Target, a glycerophosphodiester phosphodiesterase family protein from Eubacteriales: MGDTKIWAHRGASEYAPENTLEAFELAVAQGADGVELDVQLTKDGELVVIHDETIDRTSNGRGNVIEYTLKELKNFNFNCSNPNYVYAEIPTLKEVYELLKPTNLIINVELKTGIIFYEGIEEKVLKLSKDMDFEDRVIYSSFNHYTIKKIKELNNKARTGLLYCDGWIGILEYAKN

Starting minibinder, 71 residues: RRRSFEIGIFFDEDKLLVRYREGGISLWTDIPLDEPNTPVEIGDLIVIRLEDGSFLVRFTDASDDDWRLLR

Structure prediction before any mutation:
């Protein structure tokens, strides 16, 4: 295992509610080399950290993220029904950057553009990372490889990753001879 | 019927890195993928980087003709 690094997927999500500040705090405490998180846009254009396009699985609410404002989303409990956490908020990406700024962790930011094509999300994520001096600490990833191409067009120094998932795509492709 | 995988291919610090998430566990392990045409085992997968920048992937226990091409 040459240069093996440990990434906390959605934070320390085995122990704390996934994609919450609590999960990222715990990942730092556990000595992870980085965290992975998922970003989507709210109705009012805020970058929030959540894996699903809906809030049903991770909160006490129902419905699509894109159909709520940030203020409305902050009113739900995103504790993932975890018995060790009475309450957790959905974070903004800015709040995660603020939390992780005093650390040395690298952040893998997954842009969730495979189902809903959030207009402007690439620009928003890049601007936030620049404004907070996080450009050297963020790696942008997506299953939508066109999103990654656009990120590189907007900032050719951006660190990126291409994601592949056989079970996520309903139609399988194979190499033709 | 078909087994699924999730894999990320990252160009970090002038290195190719393969990030693999095993089943439902929360941690990812990076394994360098620097040499073209060289099989690298990553959990249940074998990954080969091709010289044209594409990748071949299959499960370690699948037949030799069950490669998936990733571009």
């Amino acid at each position: 295992m040459g240069d093996t690094k440990i990434w906390a997927h959605r934070g320390a999500s085995e122990y704390a509610p996934e994609n919450t500040l609590e999960a990222f705090e715990l990942a730092v405490a556990q000595g992870a080399d980085g965290v992975e998180l998922d970003v989507q846009l709210t109705k009012d254009g805020e970058l929030v950290v959540i894996h699903d396009e809906t809030i049903d699985r991770t909160s006490n609410g129902r419905g699509n993220v894109i159909e709520y404002t940030l203020k409305e989303l902050k009113n739900f409990n995103f504790n993932c029904s975890n018995p060790n956490y009475v309450y957790a908020e959905i974070p903004t990406l800015k709040e995660v950057y603020e939390l992780l700024k005093p650390t040395n962790l690298i952040i893998n930011v997954e842009l969730k553009t495979g189902i809903i094509f959030y207009e402007g999300i690439e620009e928003k994520v890049l601007k936030l990372s620049k404004d907070m001096d996080f450009e050297d600490r963020v790696i942008y990833s997506s299953f939508n490889h066109y999103t990654i191409k656009k990120i590189k067009e907007l900032n050719n120094k951006a660190r990126t990753g291409l994601l592949y998932c056989d079970g996520w795509i309903g139609i399988l492709e194979y190499a033709k001879n | 019927r078909r087994r699924s995988f999730e894999i990320g291919i990252f160009f970090d610090e002038d290195k190719l890195l393969v990030r693999y998430r095993e089943g439902g566990i929360s941690l990812w392990t990076d394994i360098p993928l620097d040499e073209p045409n060289t099989p690298v085992e990553i959990g249940d997968l074998i990954v080969i980087r091709l010289e044209d920048g594409s990748f071949l992937v299959r499960f370690t226990d699948a037949s030799d003709d069950d490669w998936r091409l990733l571009r």

The site had two stretches of exposed strand edge. The binder's first strand paired with the target from Thr160 to Tyr164, and its third strand ran along the target's Thr4 to His9. All structures and binding outcomes here were computed, and none came from an assay. Each variant was compared with the template, meaning the best design at that point.

The first variant had phenylalanine in place of the binder's Tyr20, which made no lasting contact with the target. The predicted outcome was an unchanged complex. Phe20 also stayed clear of the target, so the hydroxyl seemed dispensable.

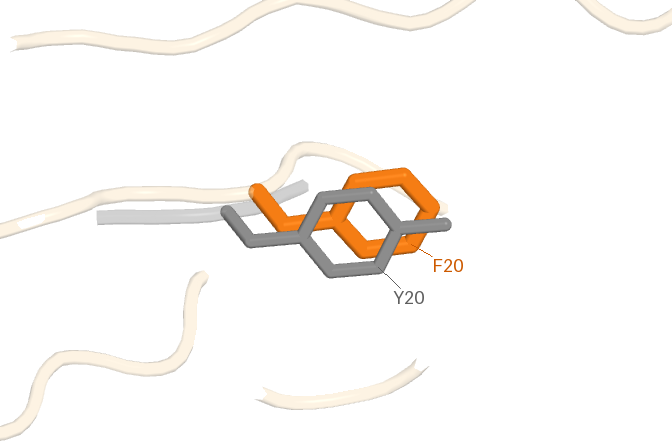
Phenylalanine in place of Tyr20, with the old side chain gray, the new one orange, and no target residue (blue in other close-ups) near enough to draw. In every panel, a dashed line is a polar contact in that particular model; the description keeps to bonds found in a majority of the models.

Next came glutamine in place of Asp12 and asparagine in place of Pro32. Asp12 had touched the target's Ile139 and formed a salt bridge with its Arg159, while Pro32 had no stable contact. The model said the interface was about as strong as before. The pose moved and Gln12 rested against Arg159 without the bridge, a loss that other new contacts may have offset.

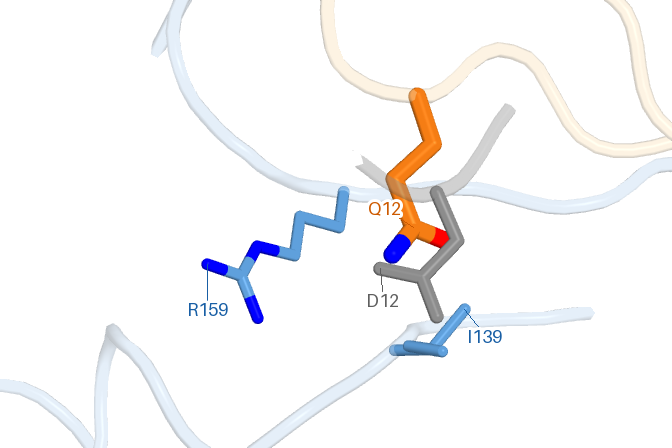
Glutamine in place of Asp12, with target Ile139 and Arg159.

Alanine in place of Ser26 altered a residue whose backbone hydrogen-bonded to the target's His9. Predicted affinity held steady. Ala26 bonded to the target's Trp7 instead, again through the backbone, which needs no side-chain hydroxyl.

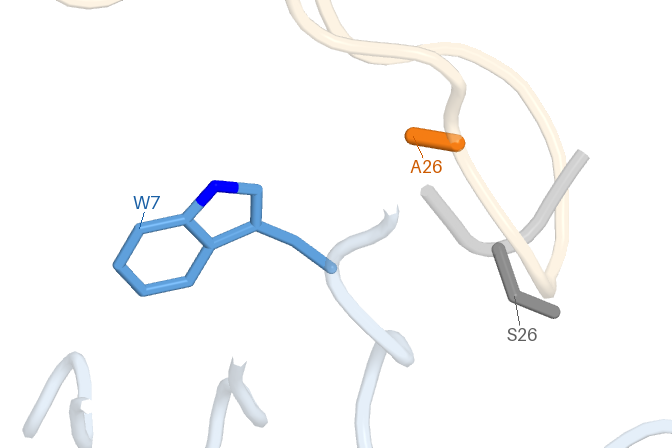
Alanine in place of Ser26 beside target Trp7, with the old binder overlaid on the new pose.

Valine in place of Arg68 removed a salt bridge to the target's Asp166. This likely left complex formation unaffected. Val68 only grazed the target's Ile169, suggesting that the bridge had contributed little.

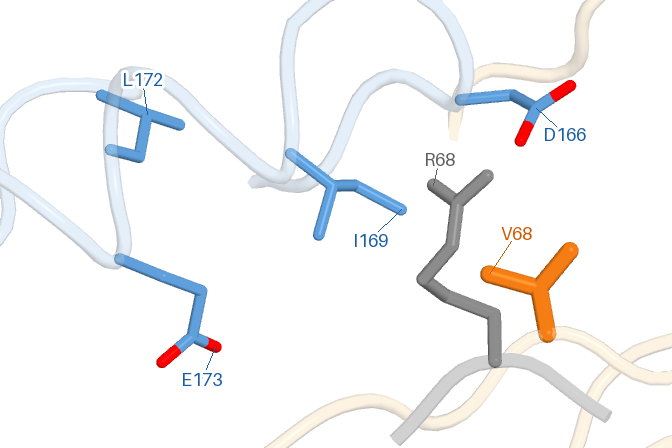
Valine in place of Arg68, with target Asp166, Ile169, Leu172 and Glu173.

Lysine in place of Arg3 changed a loop residue that just brushed the target's Asp166. Carrying it, the binder was unchanged in predicted binding. Lys3 made no persistent contact, but there had been little to lose.

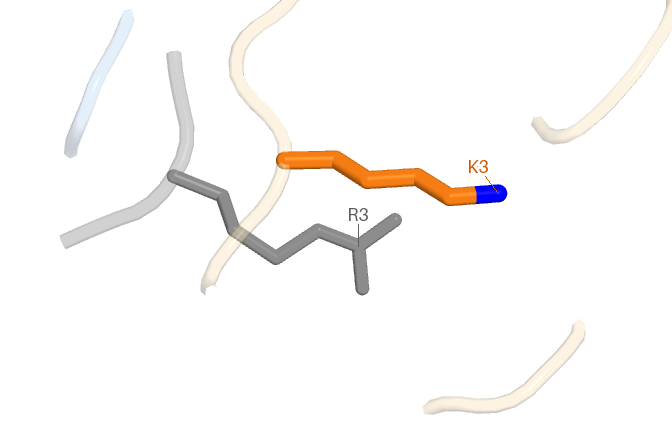
Lysine in place of Arg3, with no target residue near enough to draw.

Tyrosine in place of Phe11 added a hydroxyl to a residue whose backbone paired with the target's Thr160. The computed stability of the complex stayed about the same. The pose shifted, Tyr11 barely reached Thr160, and some packing along the target's first residues was lost. The contacts did not explain why this was tolerated.

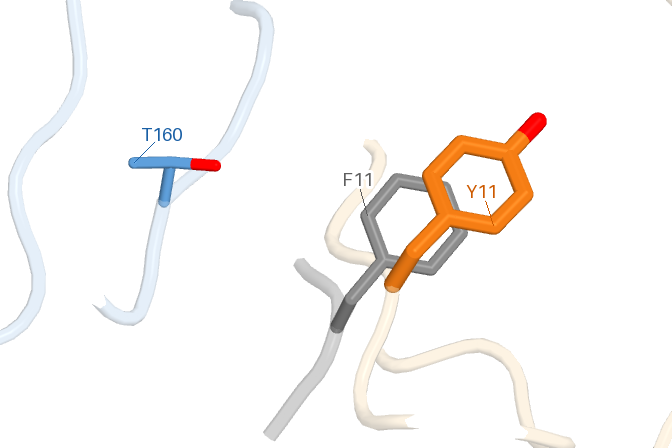
Tyrosine in place of Phe11, with target Thr160.

Phenylalanine in place of Leu70 enlarged a side chain lying against the target's Tyr164. The model said the interface stayed intact. Phe70 still met Tyr164 while the binder's Ile7 stopped packing there, perhaps an even trade.

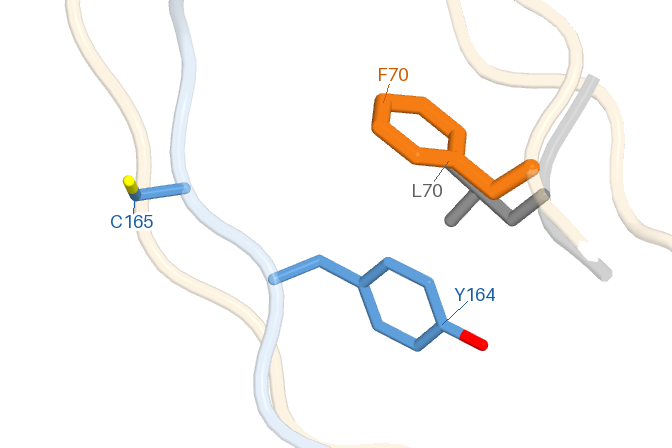
Phenylalanine in place of Leu70, with target Tyr164 and Cys165.

The template was still the starting design when tyrosine was put in place of Ile7, which both touched the target's Tyr164 and paired with its backbone. Predicted affinity declined. The variant could not be placed reliably on the target, possibly because the ring fitted poorly where the strands met.

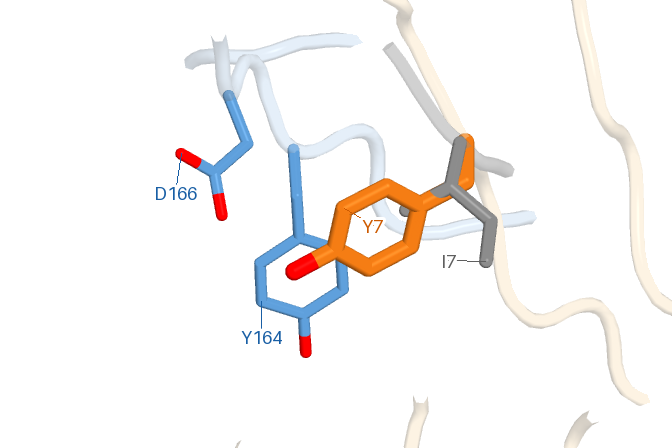
Tyrosine in place of Ile7, with target Tyr164 and Asp166.

Phenylalanine in place of Ile7 changed that same contact with Tyr164. It likely disfavored complex formation, and again the pose was uncertain. Since this ring had no hydroxyl, bulk or the loss of strand-friendly beta branching was a more plausible cause than polarity.

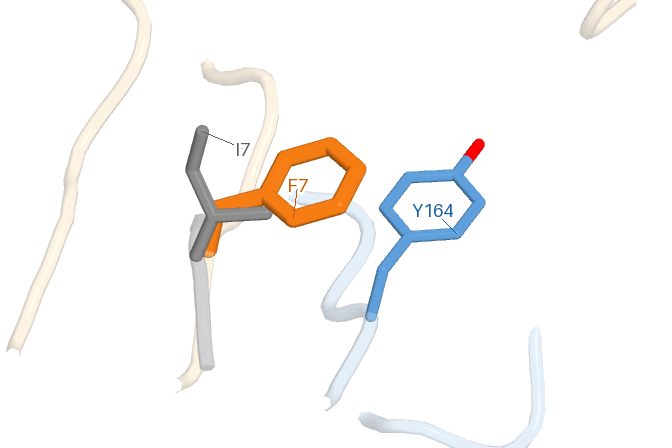
Phenylalanine in place of Ile7, with target Tyr164.

Valine in place of Arg21 shortened a second-strand side chain that lay against the target's His9. Carrying it, the binder was greatly improved in predicted binding, and this became the template. Val21 kept the His9 contact and the pose shifted, adding packing of binder Ser4, Phe10 and Asp12 against target Gly167, Thr160 and Arg159, respectively. A compact, uncharged side chain probably let the binder seat better.

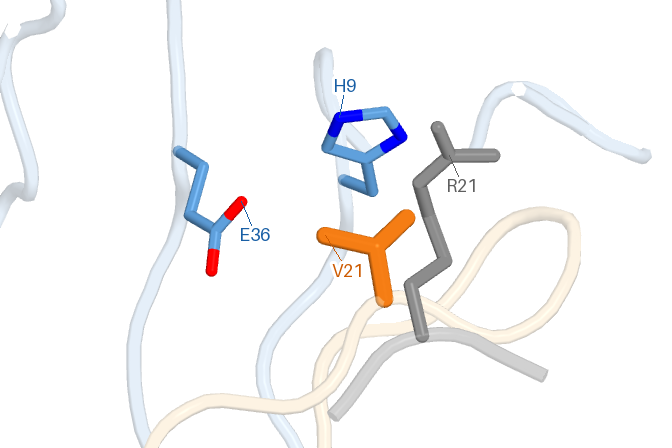
Valine in place of Arg21, with target His9 and Glu36.

Leucine in place of Val21 then lengthened the side chain touching His9. The predicted outcome was a less stable complex. Leu21 still reached His9, but binder Ser4 and Arg68 lost their packing against target Gly167 and Asp166. Being hydrophobic was apparently not enough, and valine's short, branched shape seemed to matter.

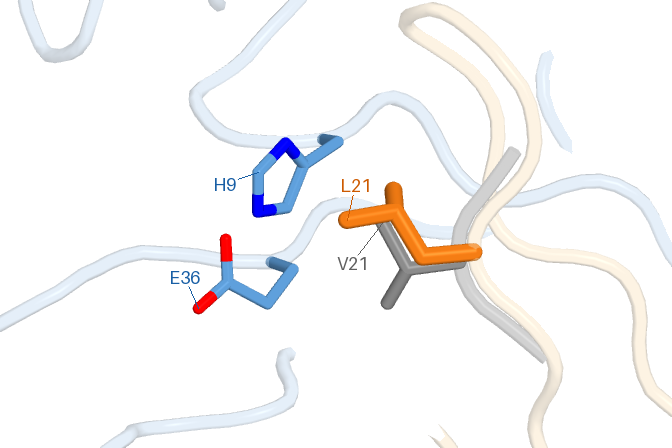
Leucine in place of Val21, with target His9 and Glu36.

Aspartate in place of Gly24 gave a side chain to a loop residue that was backbone-bonded to the target's His9. The model said this strengthened the interface, and it joined Val21 in the template. Asp24 kept the bond and settled against the target's Glu14. Neighboring negative charges would normally repel, so the contacts did not fully explain the gain; added packing or a stiffer turn may have outweighed the repulsion.

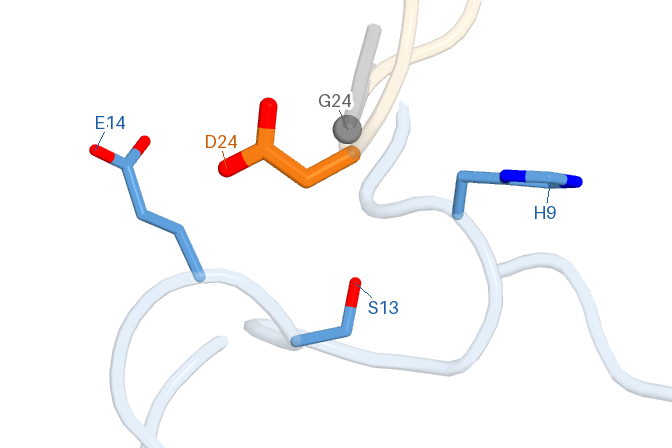
Aspartate in place of Gly24, with target His9, Ser13 and Glu14.

Valine in place of Arg68 was tried again on this template, where the arginine bridged to the target's Asp166 and also leaned on Trp168. Predicted affinity showed no real change. Val68 retained only a touch on Asp166, so the bridge once more looked optional.

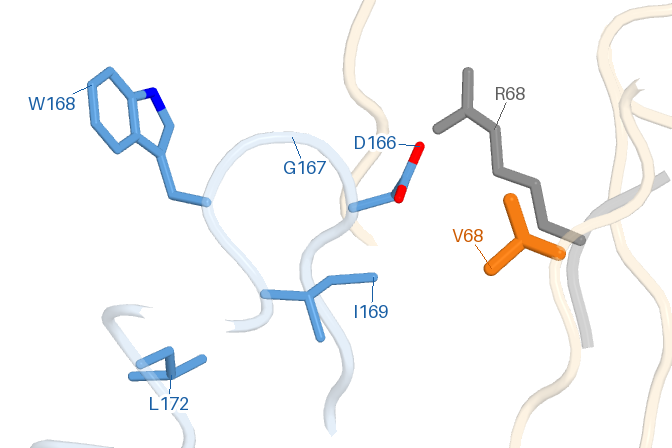
Valine in place of Arg68, with target Asp166, Gly167, Trp168, Ile169 and Leu172.

Tyrosine in place of Arg71 changed the binder's C-terminal residue, whose backbone hydrogen-bonded to the target's Tyr164. Complex formation was likely unaffected. Tyr71 made the same bond, which presumably did not depend on the side chain.

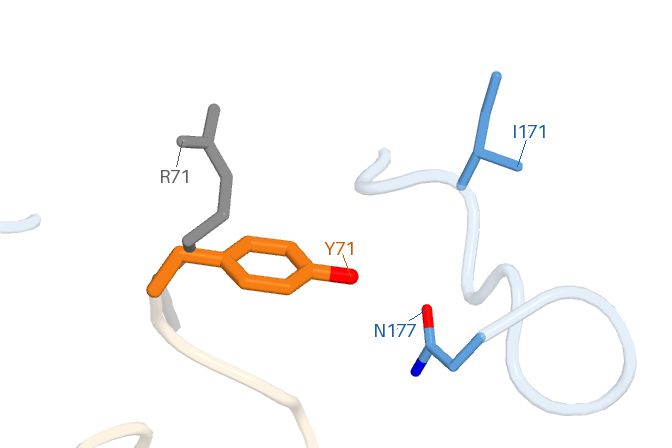
Tyrosine in place of Arg71, with target Ile171 and Asn177.

Another variant combined tryptophan in place of Phe5 with alanine in place of Ser26. Phe5 had lain against the target's Asp166 and paired with its backbone, while Ser26 by now paired with the target's Trp7. Carrying both, the binder was improved in predicted binding, and both entered the template. The backbone bonds survived, and Trp5 spread across target Tyr164, Cys165 and Asp166. The larger ring was a plausible contributor, as Ala26 alone had been neutral earlier, but Trp5 was never tested by itself.

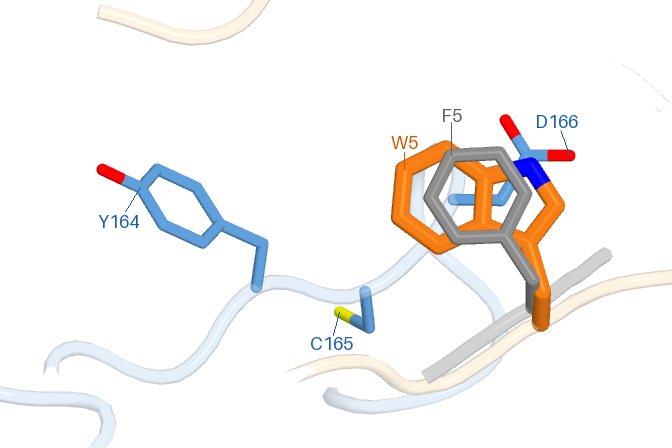
Tryptophan in place of Phe5, with target Tyr164, Cys165 and Asp166.

Isoleucine in place of Leu27 reshaped a side chain that sat against the target's Thr4 and Ile6. In the prediction, this destabilized the complex. Ile27 only skimmed Thr4 and Lys5 and no longer met Ile6. Branching closer to the backbone probably put its bulk in the wrong place.

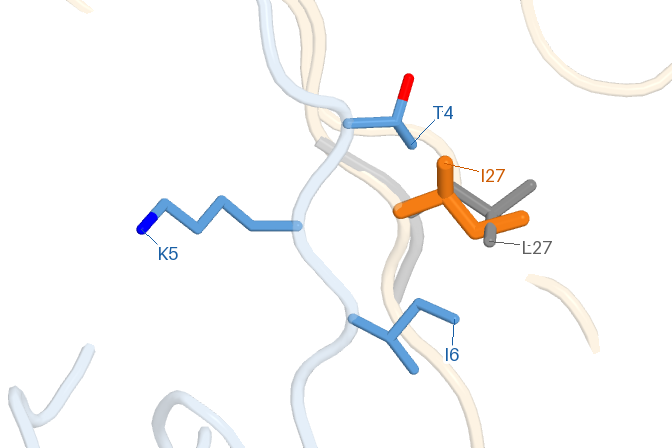
Isoleucine in place of Leu27, with target Thr4, Lys5 and Ile6.

Valine in place of Ile7 was paired with phenylalanine in place of Tyr20. Ile7 was backbone-bonded to the target's Tyr164, and Tyr20 had no regular target contact. The model said the pair weakened the interface. Val7 kept the bond and touched Tyr164, and binder Phe11 gained contact with target Leu162, so the contacts offered no explanation. Phe20's earlier neutrality cast suspicion on Val7, though this variant could not separate the two.

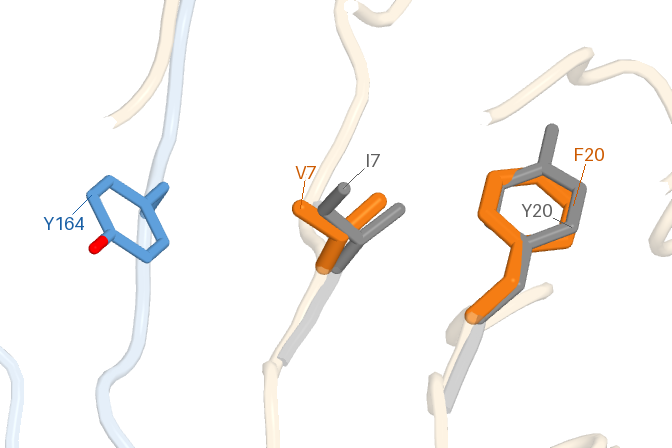
Valine in place of Ile7 and phenylalanine in place of Tyr20, with target Tyr164.

Serine in place of Ile7 put a small polar residue at that same backbone pairing with Tyr164. Predicted affinity declined sharply, and no dependable pose emerged. Taken with the aromatic and valine variants, this suggested that the position needed isoleucine's particular size and hydrophobic shape, perhaps to support the binder's own strand.

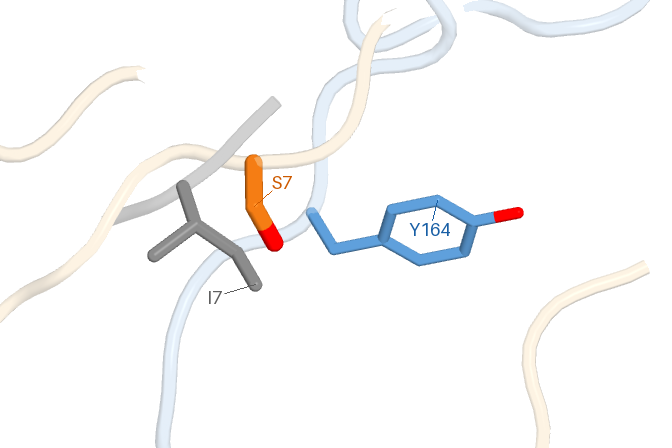
Serine in place of Ile7, with target Tyr164.

The best design carried Trp5, Val21, Asp24 and Ala26. It had a confidently modelled interface and was predicted to bind far better than the start.

Its sequence: RRRSWEIGIFFDEDKLLVRYVEGDIALWTDIPLDEPNTPVEIGDLIVIRLEDGSFLVRFTDASDDDWRLLR

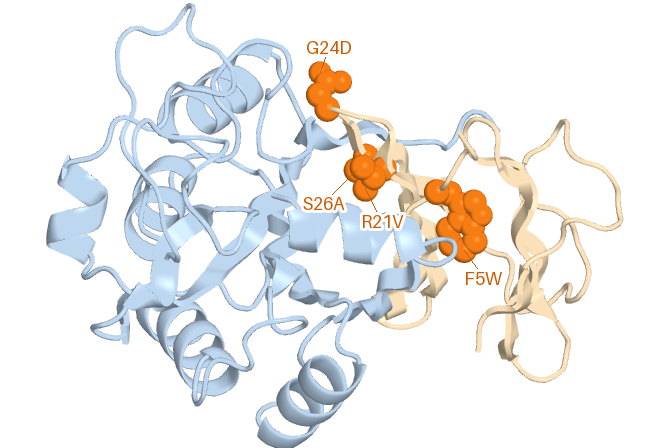
The whole final complex, with the target pale blue, the binder pale orange and the side chains that differ from the start as orange spheres.

Overall, the predictions favored backbone pairing along both target edges: binder residues 5, 7, 9 and 11 against Asp166, Tyr164, Leu162 and Thr160, and binder residues 24, 26 and 28 against His9, Trp7 and Lys5. Binder Phe10 covered the target surface around Ile139 and Leu163, and binder Trp28 lay against Trp7 and Asn108, though neither was mutated.

The preferred binder side chains were a short, branched valine at 21 against the target's His9, isoleucine at 7, leucine at 27 reaching the target's Ile6, and aspartate over glycine at 24. A broad tryptophan at 5 was favored in combination with Ala26. The salt bridges from binder positions 12 and 68 appeared expendable, and the mutations tried at 3, 11, 70 and 71 made little difference. The predictions argued against aromatics, serine and probably valine at 7, arginine or leucine at 21, and isoleucine at 27.